# Side-chain replacements in a minibinder against a TIGR04255 family protein

Our target was a TIGR04255 family protein.

Target sequence: MDLLQVIVELRHSMPLKLFTPYEDLFRSLTGKELPEKELALPGFQLNIAEKQMRIVVDPRRTAIVLGDVPNIGYCVDNVMAVFRKISELAKLPPLSRLGERSYWIEESKISFDELVSTYKKLVYKPINIIGESIDVGASFILASGEYKANIAFGPMELPRLESMLTFKPPKLPKVATFLDVDYYLGIEQKEITERILHDFVSSGLNYASEQSKRLMSLFEEVKQ

Starting minibinder: MSLLKKMFYDYNEVIAKILIVLIKFEGEELEKEVEKLIKELDKVLKKISKELGAKSYELKYEIDPEKRKISIVIVHNFPNESDFLEIFHVLRGN

Co-folded model of the target and the binder:
Amino acid sequence: MDLLQVIVELRHSMPLKLFTPYEDLFRSLTGKELPEKELALPGFQLNIAEKQMRIVVDPRRTAIVLGDVPNIGYCVDNVMAVFRKISELAKLPPLSRLGERSYWIEESKISFDELVSTYKKLVYKPINIIGESIDVGASFILASGEYKANIAFGPMELPRLESMLTFKPPKLPKVATFLDVDYYLGIEQKEITERILHDFVSSGLNYASEQSKRLMSLFEEVKQ
Amino acid sequence: MSLLKKMFYDYNEVIAKILIVLIKFEGEELEKEVEKLIKELDKVLKKISKELGAKSYELKYEIDPEKRKISIVIVHNFPNESDFLEIFHVLRGN
Repeated sequence: MDLLQVIVELRHSMPLKLFTPYEDLFRSLTGKELPEKELALPGFQLNIAEKQMRIVVDPRRTAIVLGDVPNIGYCVDNVMAVFRKISELAKLPPLSRLGERSYWIEESKISFDELVSTYKKLVYKPINIIGESIDVGASFILASGEYKANIAFGPMELPRLESMLTFKPPKLPKVATFLDVDYYLGIEQKEITERILHDFVSSGLNYASEQSKRLMSLFEEVKQ
Repeated sequence: MSLLKKMFYDYNEVIAKILIVLIKFEGEELEKEVEKLIKELDKVLKKISKELGAKSYELKYEIDPEKRKISIVIVHNFPNESDFLEIFHVLRGN
């Protein structure tokens, strides 16, 4: 399957503060502490089109979106570069979760309805008690050592596929098998290191790549 | 580098002053004082945008004097039209 997008998310356990000195200014001018419920924290979004990269920072998370990922090393290098730059600009709060979500696609030569029928035969026994289905999907939570993955896959059509992508490739199939791998690690009360982030990002794409191959092998065997 | 850090310090100083106005003033006077500080913010943003290498910037804001609130959205546009930096604030004085 072809990789369309990777999103790496550093979920904050408390709101991010991008600039601290104005707390001191506020205190000196008013004699009061800055109320934490006053959301004076900036958020930002930086879009770098030539890299198909978007950086999103708000009080709850720091996220990096990559629309063109030729290999795992490219993804790791760009994520690490952004992490280092953000760390220079702001004191990152404690993190609660690392996430790496990847979208994978395999073009279908058959119609959407035919692909839905194929999927029903492969993945589950049809259930008629609730009515006839016109679309199907599967979702699973799996463990991989200390990591977890929420894997979703099924038939997909172009309009829905386009709505899920931050960066649209120049050519998208009208009908495809879609794979969504949401790989994650809970890290509450732990400090993130460059090594931890590096290993997480690398292992997540390796895992997703292997799952995409296993899924394609299953469908190829049944089509025979 | 240190010049850009100085500019961001100046920027955040104006943001802090806007928050103080939202706390200390009300009604028409609140709006007048916020508008003055938005003009100061715009002057600092012009310098920041130039130092970032942006070709243009936009400053949009909405004042709600009854809620003592301002929303601020800033977009720096770069020579590559798909490249942008968006910065946003929601400030409340209550």

All the structures and binding effects you will meet here came from computation rather than measurement.

## p.Ile20Val and p.Ser82Gly

We began with p.Ile20Val and p.Ser82Gly, and predicted binding was much stronger. In the binder's first helix, the shorter Val20 still rested against target Phe26 and Thr30 but let go of Leu29. Binder Gly82, in a loop, kept serine's backbone hydrogen bond to target Asn47. These contacts did not explain the gain, but the pair became the running best.

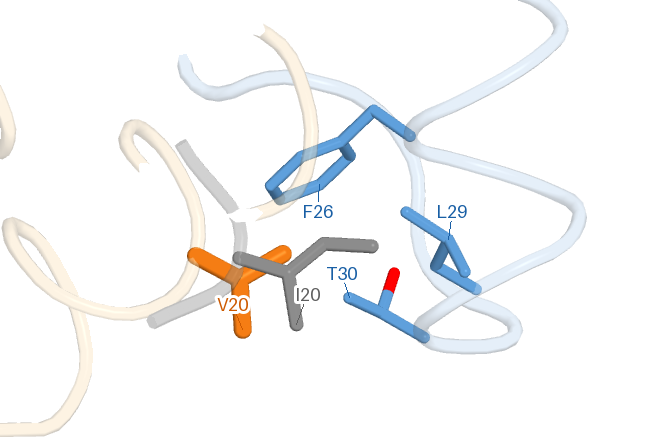
Here is p.Ile20Val beside target Phe26, Leu29 and Thr30, with the old side chain gray, the new one orange and target residues blue. Each close-up shows one of several predicted models, with close polar atoms joined by dashes; the text follows the consensus of the predictions, so the two can differ.

## p.Glu13Leu

With p.Glu13Leu, the candidate was expected to be a stronger binder. The helix glutamate had only grazed target Leu25 and Leu29, whereas leucine settled against Leu29. A nonpolar side chain presumably suited that greasy surface better than a charge did. We carried it forward.

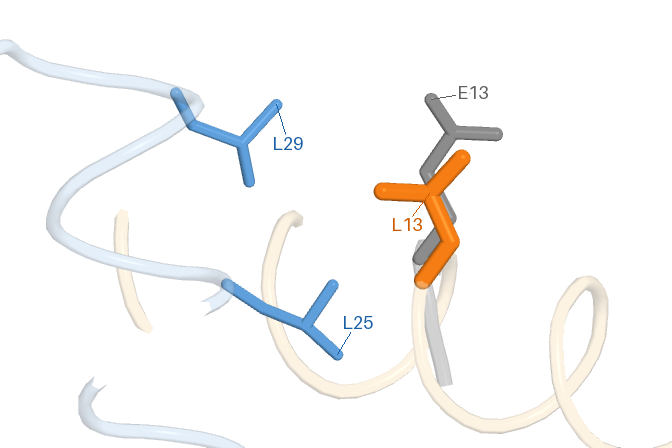
This is p.Glu13Leu with target Leu25 and Leu29.

## p.Leu13Phe and p.Phe84Leu

Next came p.Leu13Phe with p.Phe84Leu, for which predicted binding was much weaker. Binder Phe13 reached target Leu25 as well as Leu29, and Leu84, on the binder's third strand, kept its contacts with target Asn47. However, backbone hydrogen bonds disappeared between binder Gly82 and target Asn47, and between binder Arg92 and target Leu39. The running best stood.

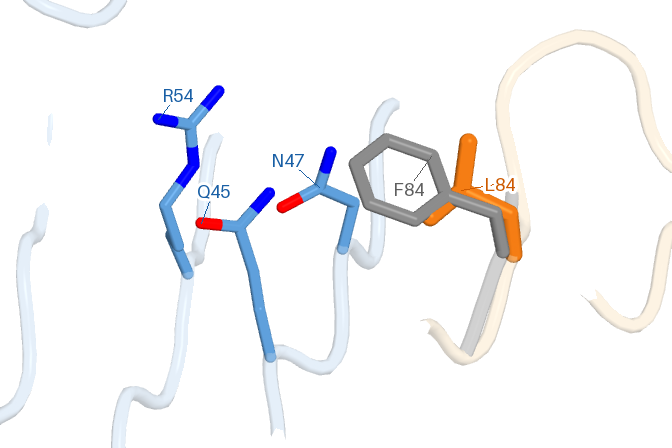
You see p.Phe84Leu near target Gln45, Asn47 and Arg54.

## p.Leu85Val and p.Phe88Leu

Combining p.Leu85Val and p.Phe88Leu gave weaker predicted binding. Binder Leu85 had nestled against target Phe44 and Leu46, which valine hardly reached. Binder Leu88 kept the backbone bond to target Gly43 but lost the ring's packing there, and binder Val90 lost its bond to target Leu41. The strand may have sat less snugly, and we kept neither replacement.

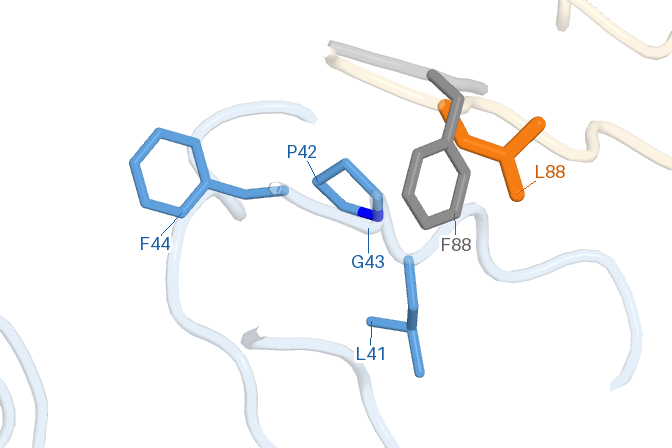
This view places p.Phe88Leu by target Leu41, Pro42, Gly43 and Phe44.

## p.Gly93Met

The p.Gly93Met candidate was expected to be a weaker binder. Near the binder's tail, glycine had just brushed target Leu39, while methionine lay against both Pro35 and Leu39. Meanwhile the binder's helix traded contacts, with Lys17 leaving target Leu29 and Leu19 leaving target Leu34. Perhaps the added bulk nudged the helix. Glycine stayed.

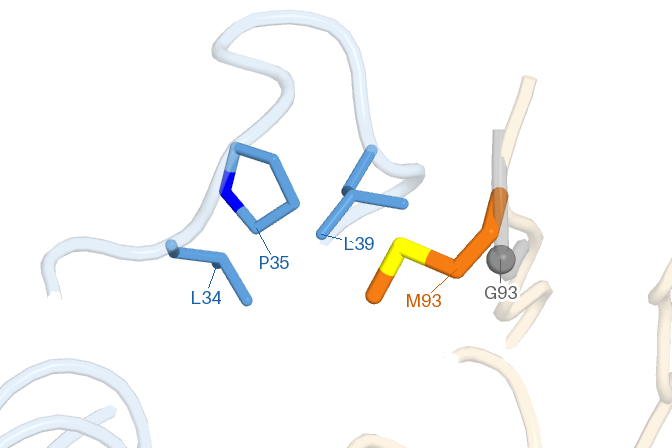
Target Leu34, Pro35 and Leu39 accompany p.Gly93Met.

## p.Leu13Trp, p.Asp83Ala and p.Arg92Glu

Predicted binding was much weaker with p.Leu13Trp, p.Asp83Ala and p.Arg92Glu together. Binder Trp13 covered target Leu25 and Leu29, but Ala83 could not make aspartate's hydrogen bond to the backbone of target Ala49. Binder Glu92 also lost the backbone pairing with target Leu39. Losses at both ends of the strand may have outweighed the extra packing, and all three were dropped.

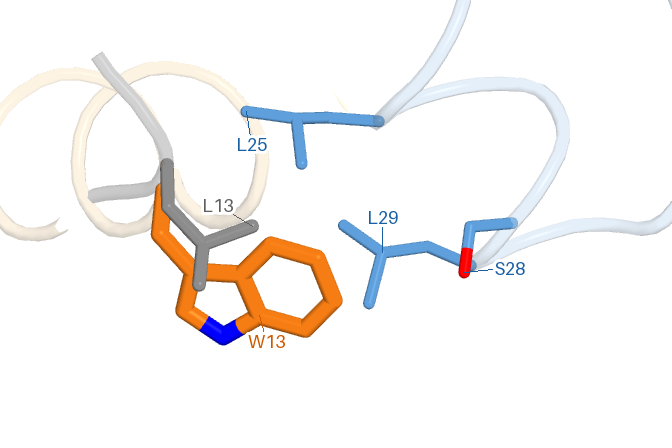
Here p.Leu13Trp appears with target Leu25, Ser28 and Leu29.

## p.Asp83Leu

On its own, p.Asp83Leu made predicted binding much weaker. No reliable arrangement of the complex emerged, so we could not read new contacts. Leucine, like alanine, lacks the carboxylate with which binder Asp83 had engaged the target's Ala49 backbone, suggesting that this loop needed a polar anchor. Aspartate remained.

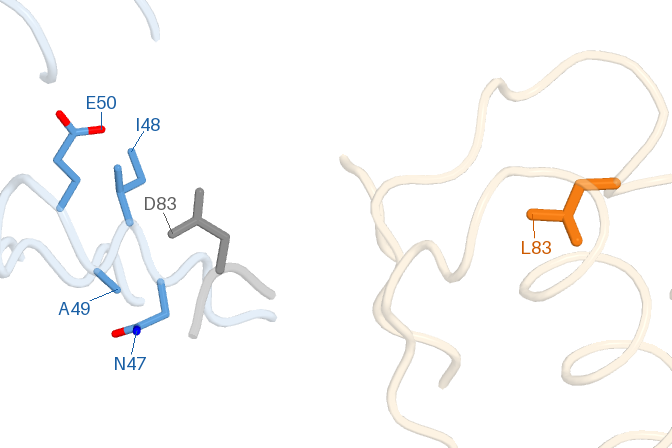
The p.Asp83Leu variant is laid onto the earlier design's pose, beside target Asn47, Ile48, Ala49 and Glu50.

## p.Leu85Ser and p.Val90Leu

A candidate carrying p.Leu85Ser and p.Val90Leu was expected to be a weaker binder. It docked differently. Binder Ser85 left target Phe44 and Leu46 and only skimmed target Lys85 and Leu89, while binder Leu90 made no lasting contact where valine had paired with target Leu41. A small polar residue was plausibly a poor match for the original hydrophobic patch, though either replacement could have caused the move. Neither was kept.

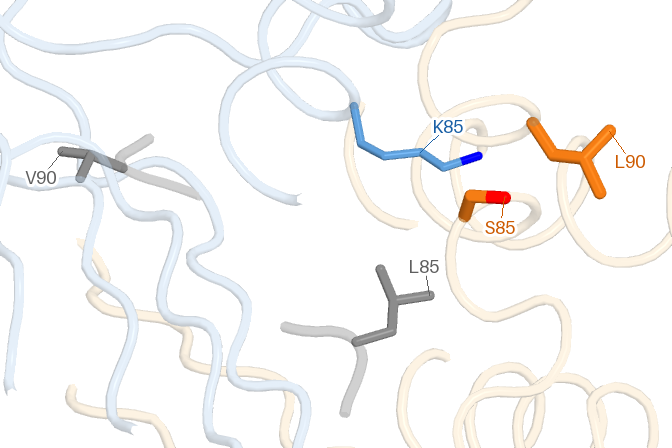
For p.Leu85Ser and p.Val90Leu, the old binder is laid onto the new pose, with target Lys85 drawn.

## p.Asn77Lys, p.Glu81Pro and p.Phe88Ser

Then we had p.Asn77Lys, p.Glu81Pro and p.Phe88Ser, and predicted binding was stronger. Binder position 77, on the second strand, stayed clear of the target, and loop position 81 still only grazed target Ala49. Binder Ser88 gave up packing on target Gly43 but retained the backbone bond. Proline may have stiffened the loop, although the contacts offered no explanation. This became the running best.

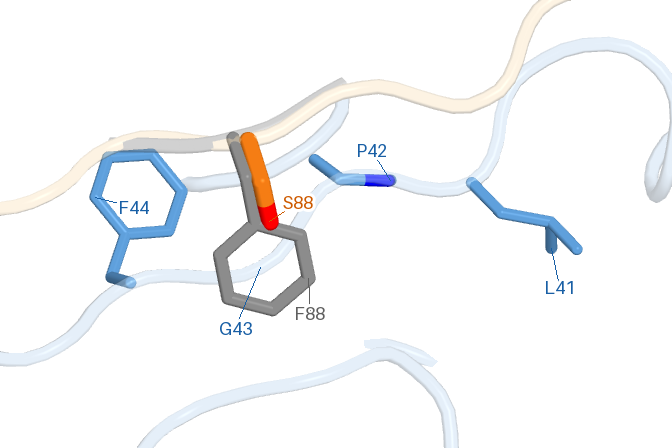
This is p.Phe88Ser alongside target Leu41, Pro42, Gly43 and Phe44.

## p.Phe84Met

With p.Phe84Met alone, we got much weaker predicted binding. Methionine preserved both the packing and the backbone pairing with target Asn47, yet binder Gly82 lost its bond to that residue, just as in the Leu84 candidate. My inference was that the flat, rigid ring helped position the neighboring loop. Phenylalanine stayed.

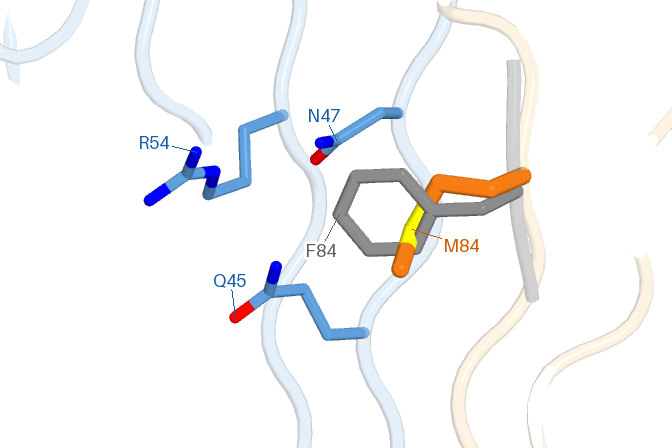
Target Gln45, Asn47 and Arg54 are shown with p.Phe84Met.

## p.Lys17His, p.Ile87Val and p.Ser88Gln

Together, p.Lys17His, p.Ile87Val and p.Ser88Gln yielded a candidate expected to be a weaker binder. Each new residue kept its predecessor's target partner: His17 had Leu29, Val87 had Phe44, and Gln88 had Gly43. Farther along, binder Val90 and Arg92 lost hydrogen bonds to target Leu41 and Glu38, respectively. We could not assign blame, and the running best held.

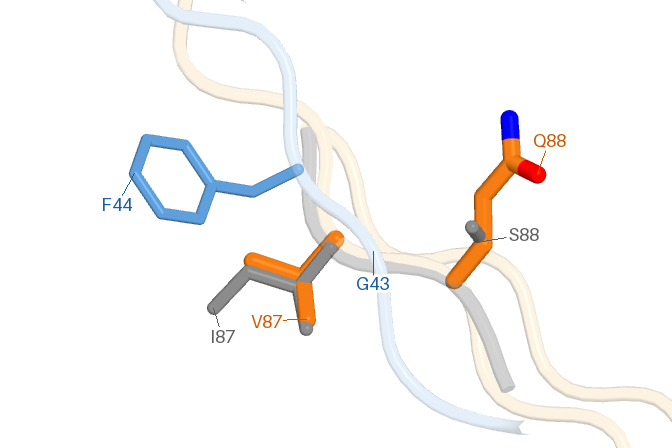
You see p.Ser88Gln and p.Ile87Val with target Gly43 and Phe44.

## p.Ile87Gly

For p.Ile87Gly, predicted binding was weaker. The binder's isoleucine had leaned on target Phe44, and glycine scarcely touched it. Glycine also favors strands less than a branched residue does, so both packing and strand stability may have suffered. We retained isoleucine.

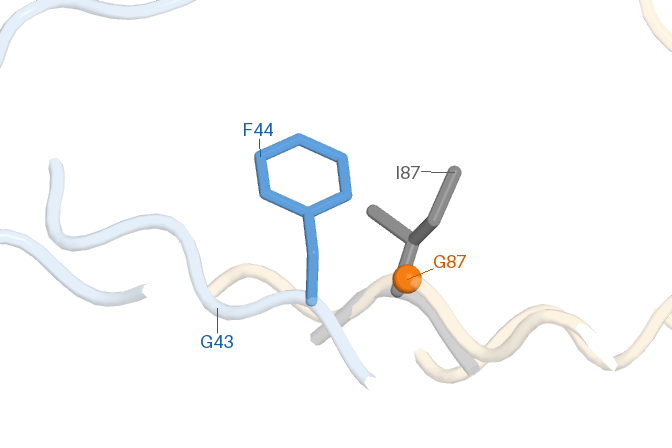
Here p.Ile87Gly sits by target Gly43 and Phe44.

## p.Val20Ile and p.Ser88Val

Pairing p.Val20Ile with p.Ser88Val led to weaker predicted binding. Binder Ile20 touched target Phe26, Leu29 and Thr30, as valine did in the running best, and Val88 still paired with target Gly43. However, binder Ala16, Lys17 and Leu19 lost packing against target Leu25, Leu29 and Leu39, respectively, hinting at a shifted helix. Both replacements were set aside.

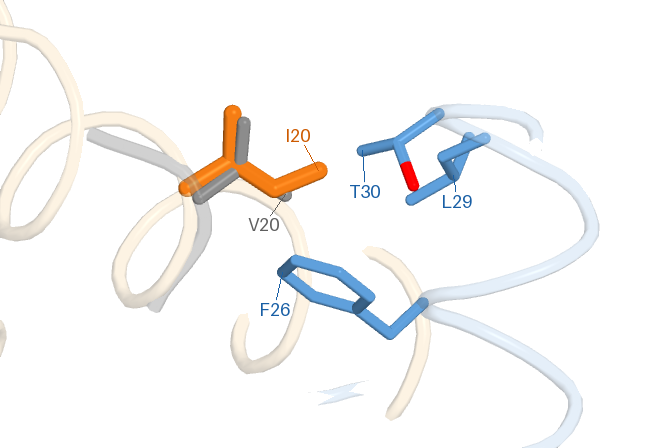
This view shows p.Val20Ile with target Phe26, Leu29 and Thr30.

## p.Tyr11Glu and p.Ser71Asn

The candidate with p.Tyr11Glu and p.Ser71Asn was expected to be a stronger binder. Neither new residue held on to the target, and the old tyrosine had merely brushed target Tyr22. Elsewhere, binder Lys5 and Phe8 gained packing on target Phe19, and binder Leu19 on target Phe26, though a few other contacts went. The benefit may have been indirect, through the seating of the helix. This became the running best.

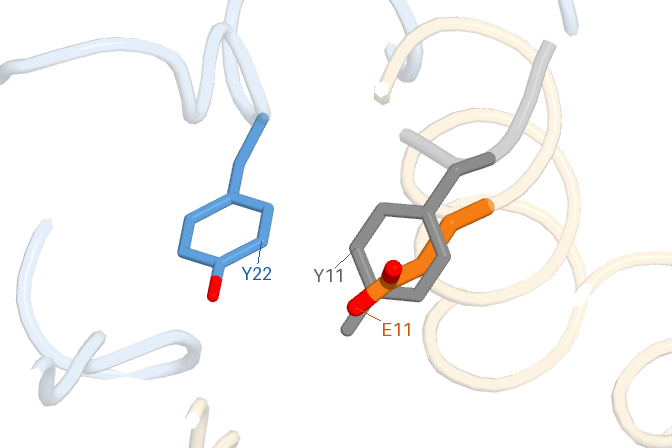
Target Tyr22 is drawn beside p.Tyr11Glu.

## p.Ile87Val and p.Arg92Lys

Predicted binding became weaker with p.Ile87Val and p.Arg92Lys. Binder Val87 actually gained packing on target Phe44. Binder Lys92 kept its backbone bond to target Leu39 but lost arginine's packing there, so a matching charge may not have substituted for arginine's reach. We carried neither forward.

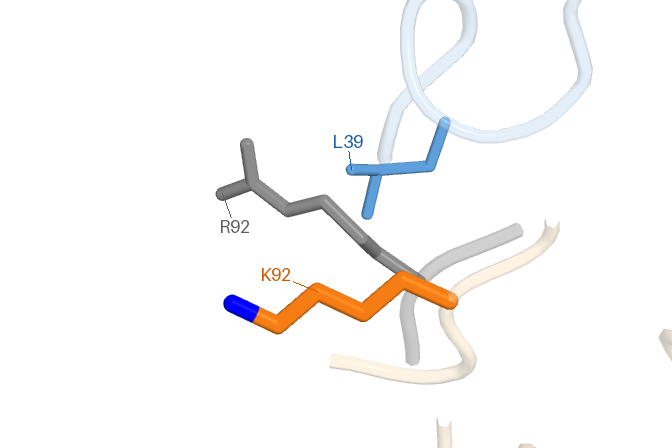
This is p.Arg92Lys next to target Leu39.

## p.Leu4Gln, p.Leu19Phe and p.Ile23Val

The helix replacements p.Leu4Gln, p.Leu19Phe and p.Ile23Val gave much weaker predicted binding. Binder Leu4 had lain against target Phe19 and Leu89, binder Leu19 against target Phe26, Leu34 and Leu39, and binder Ile23 against target Phe26 and Pro35. Now Gln4 had no stable partner, and the other two moved to target residues Glu132 through Gly137. Changing polarity and size together probably spoiled the original hydrophobic fit. The running best was unchanged.

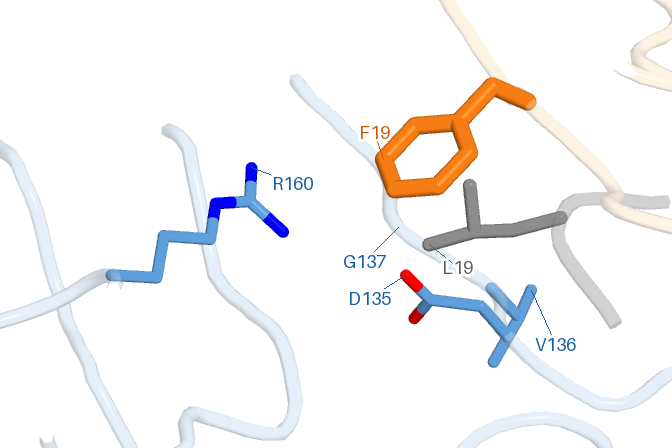
For p.Leu19Phe, the old binder is laid onto the new pose, near target Asp135, Val136, Gly137 and Arg160.

## p.Glu11Tyr, p.Leu13Ile and p.Gly82Ser

With p.Glu11Tyr, p.Leu13Ile and p.Gly82Ser, the candidate was expected to be a much weaker binder. Binder Tyr11 found no lasting partner, Ile13 only skimmed target Leu29 where leucine had packed, and Ser82 kept the bond to target Asn47. The helix also lost its recently gained packing on target Phe19 and Phe26. We kept none of these.

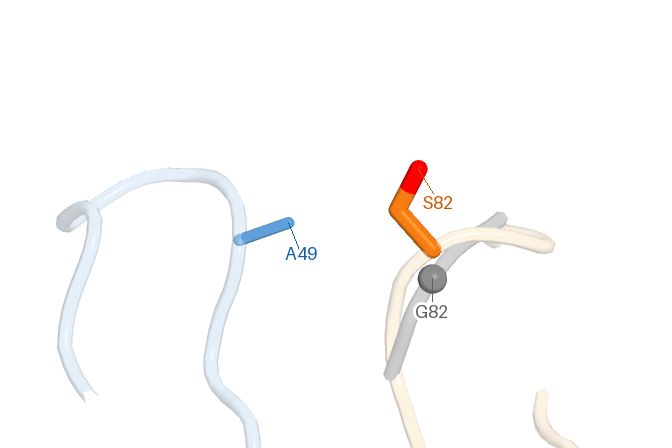
Here is p.Gly82Ser with target Ala49.

## p.Gly82Ser

By itself, p.Gly82Ser made predicted binding much weaker. The backbone bond to target Asn47 survived, but binder Lys5, Leu19 and His89 lost packing on target Phe19, Phe26 and Tyr22, respectively. Glycine may have allowed a loop shape or close approach that serine hindered, which could also account for much of our opening gain. Glycine stayed.

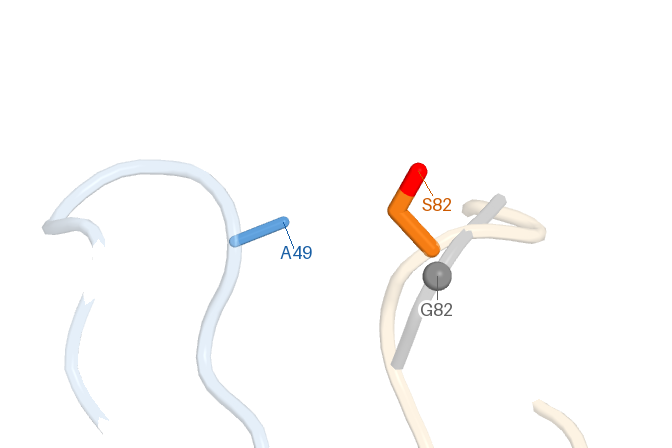
The lone p.Gly82Ser replacement is shown beside target Ala49.

## The final design and what this target wants

The best design overall carried p.Tyr11Glu, p.Glu13Leu, p.Ile20Val, p.Ser71Asn, p.Asn77Lys, p.Glu81Pro, p.Ser82Gly and p.Phe88Ser. It was expected to be a much stronger binder than the start, and its interface was modelled with confidence.

Final sequence: MSLLKKMFYDENLVIAKILVVLIKFEGEELEKEVEKLIKELDKVLKKISKELGAKSYELKYEIDPEKRKINIVIVHKFPNPGDFLEISHVLRGN

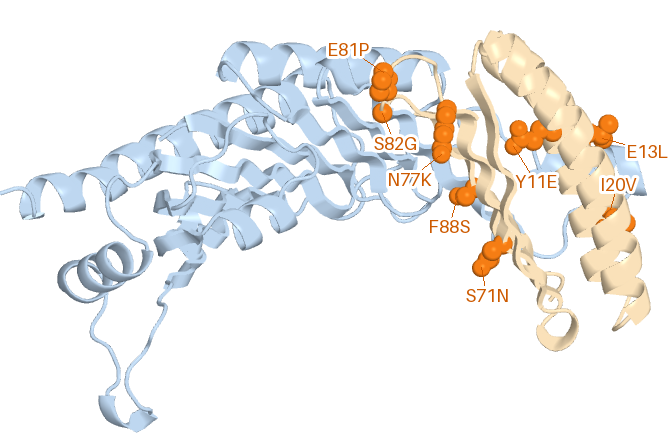
The whole final complex shows the target pale blue, the binder pale orange, and side chains that differ from the start as orange spheres.

So what should you take away? The predictions favored a helix with a nonpolar face, using binder Leu4, Phe8, Leu13, Leu19, Val20 and Ile23 against the target surface around Phe19, Phe26 and Leu29. Beside it, they favored a strand pairing its backbone with the target from Leu39 to Asn47.

The clearest predicted preferences came from single replacements in the binder: leucine over glutamate at 13, glycine at 82 and 93, hydrogen-bonding aspartate at 83, aromatic phenylalanine at 84, and a side chain such as isoleucine at 87. Combined replacements pointed more tentatively to leucine at 85 against target Phe44 and Leu46, small polar serine at 88, and arginine at 92 against target Leu39.

The predictions argued against making binder position 83 nonpolar, trimming the strand's hydrophobic residues at 85 and 87, or adding side chains at those two glycines. Extra local packing was not enough when the helix or strand lost its hold elsewhere.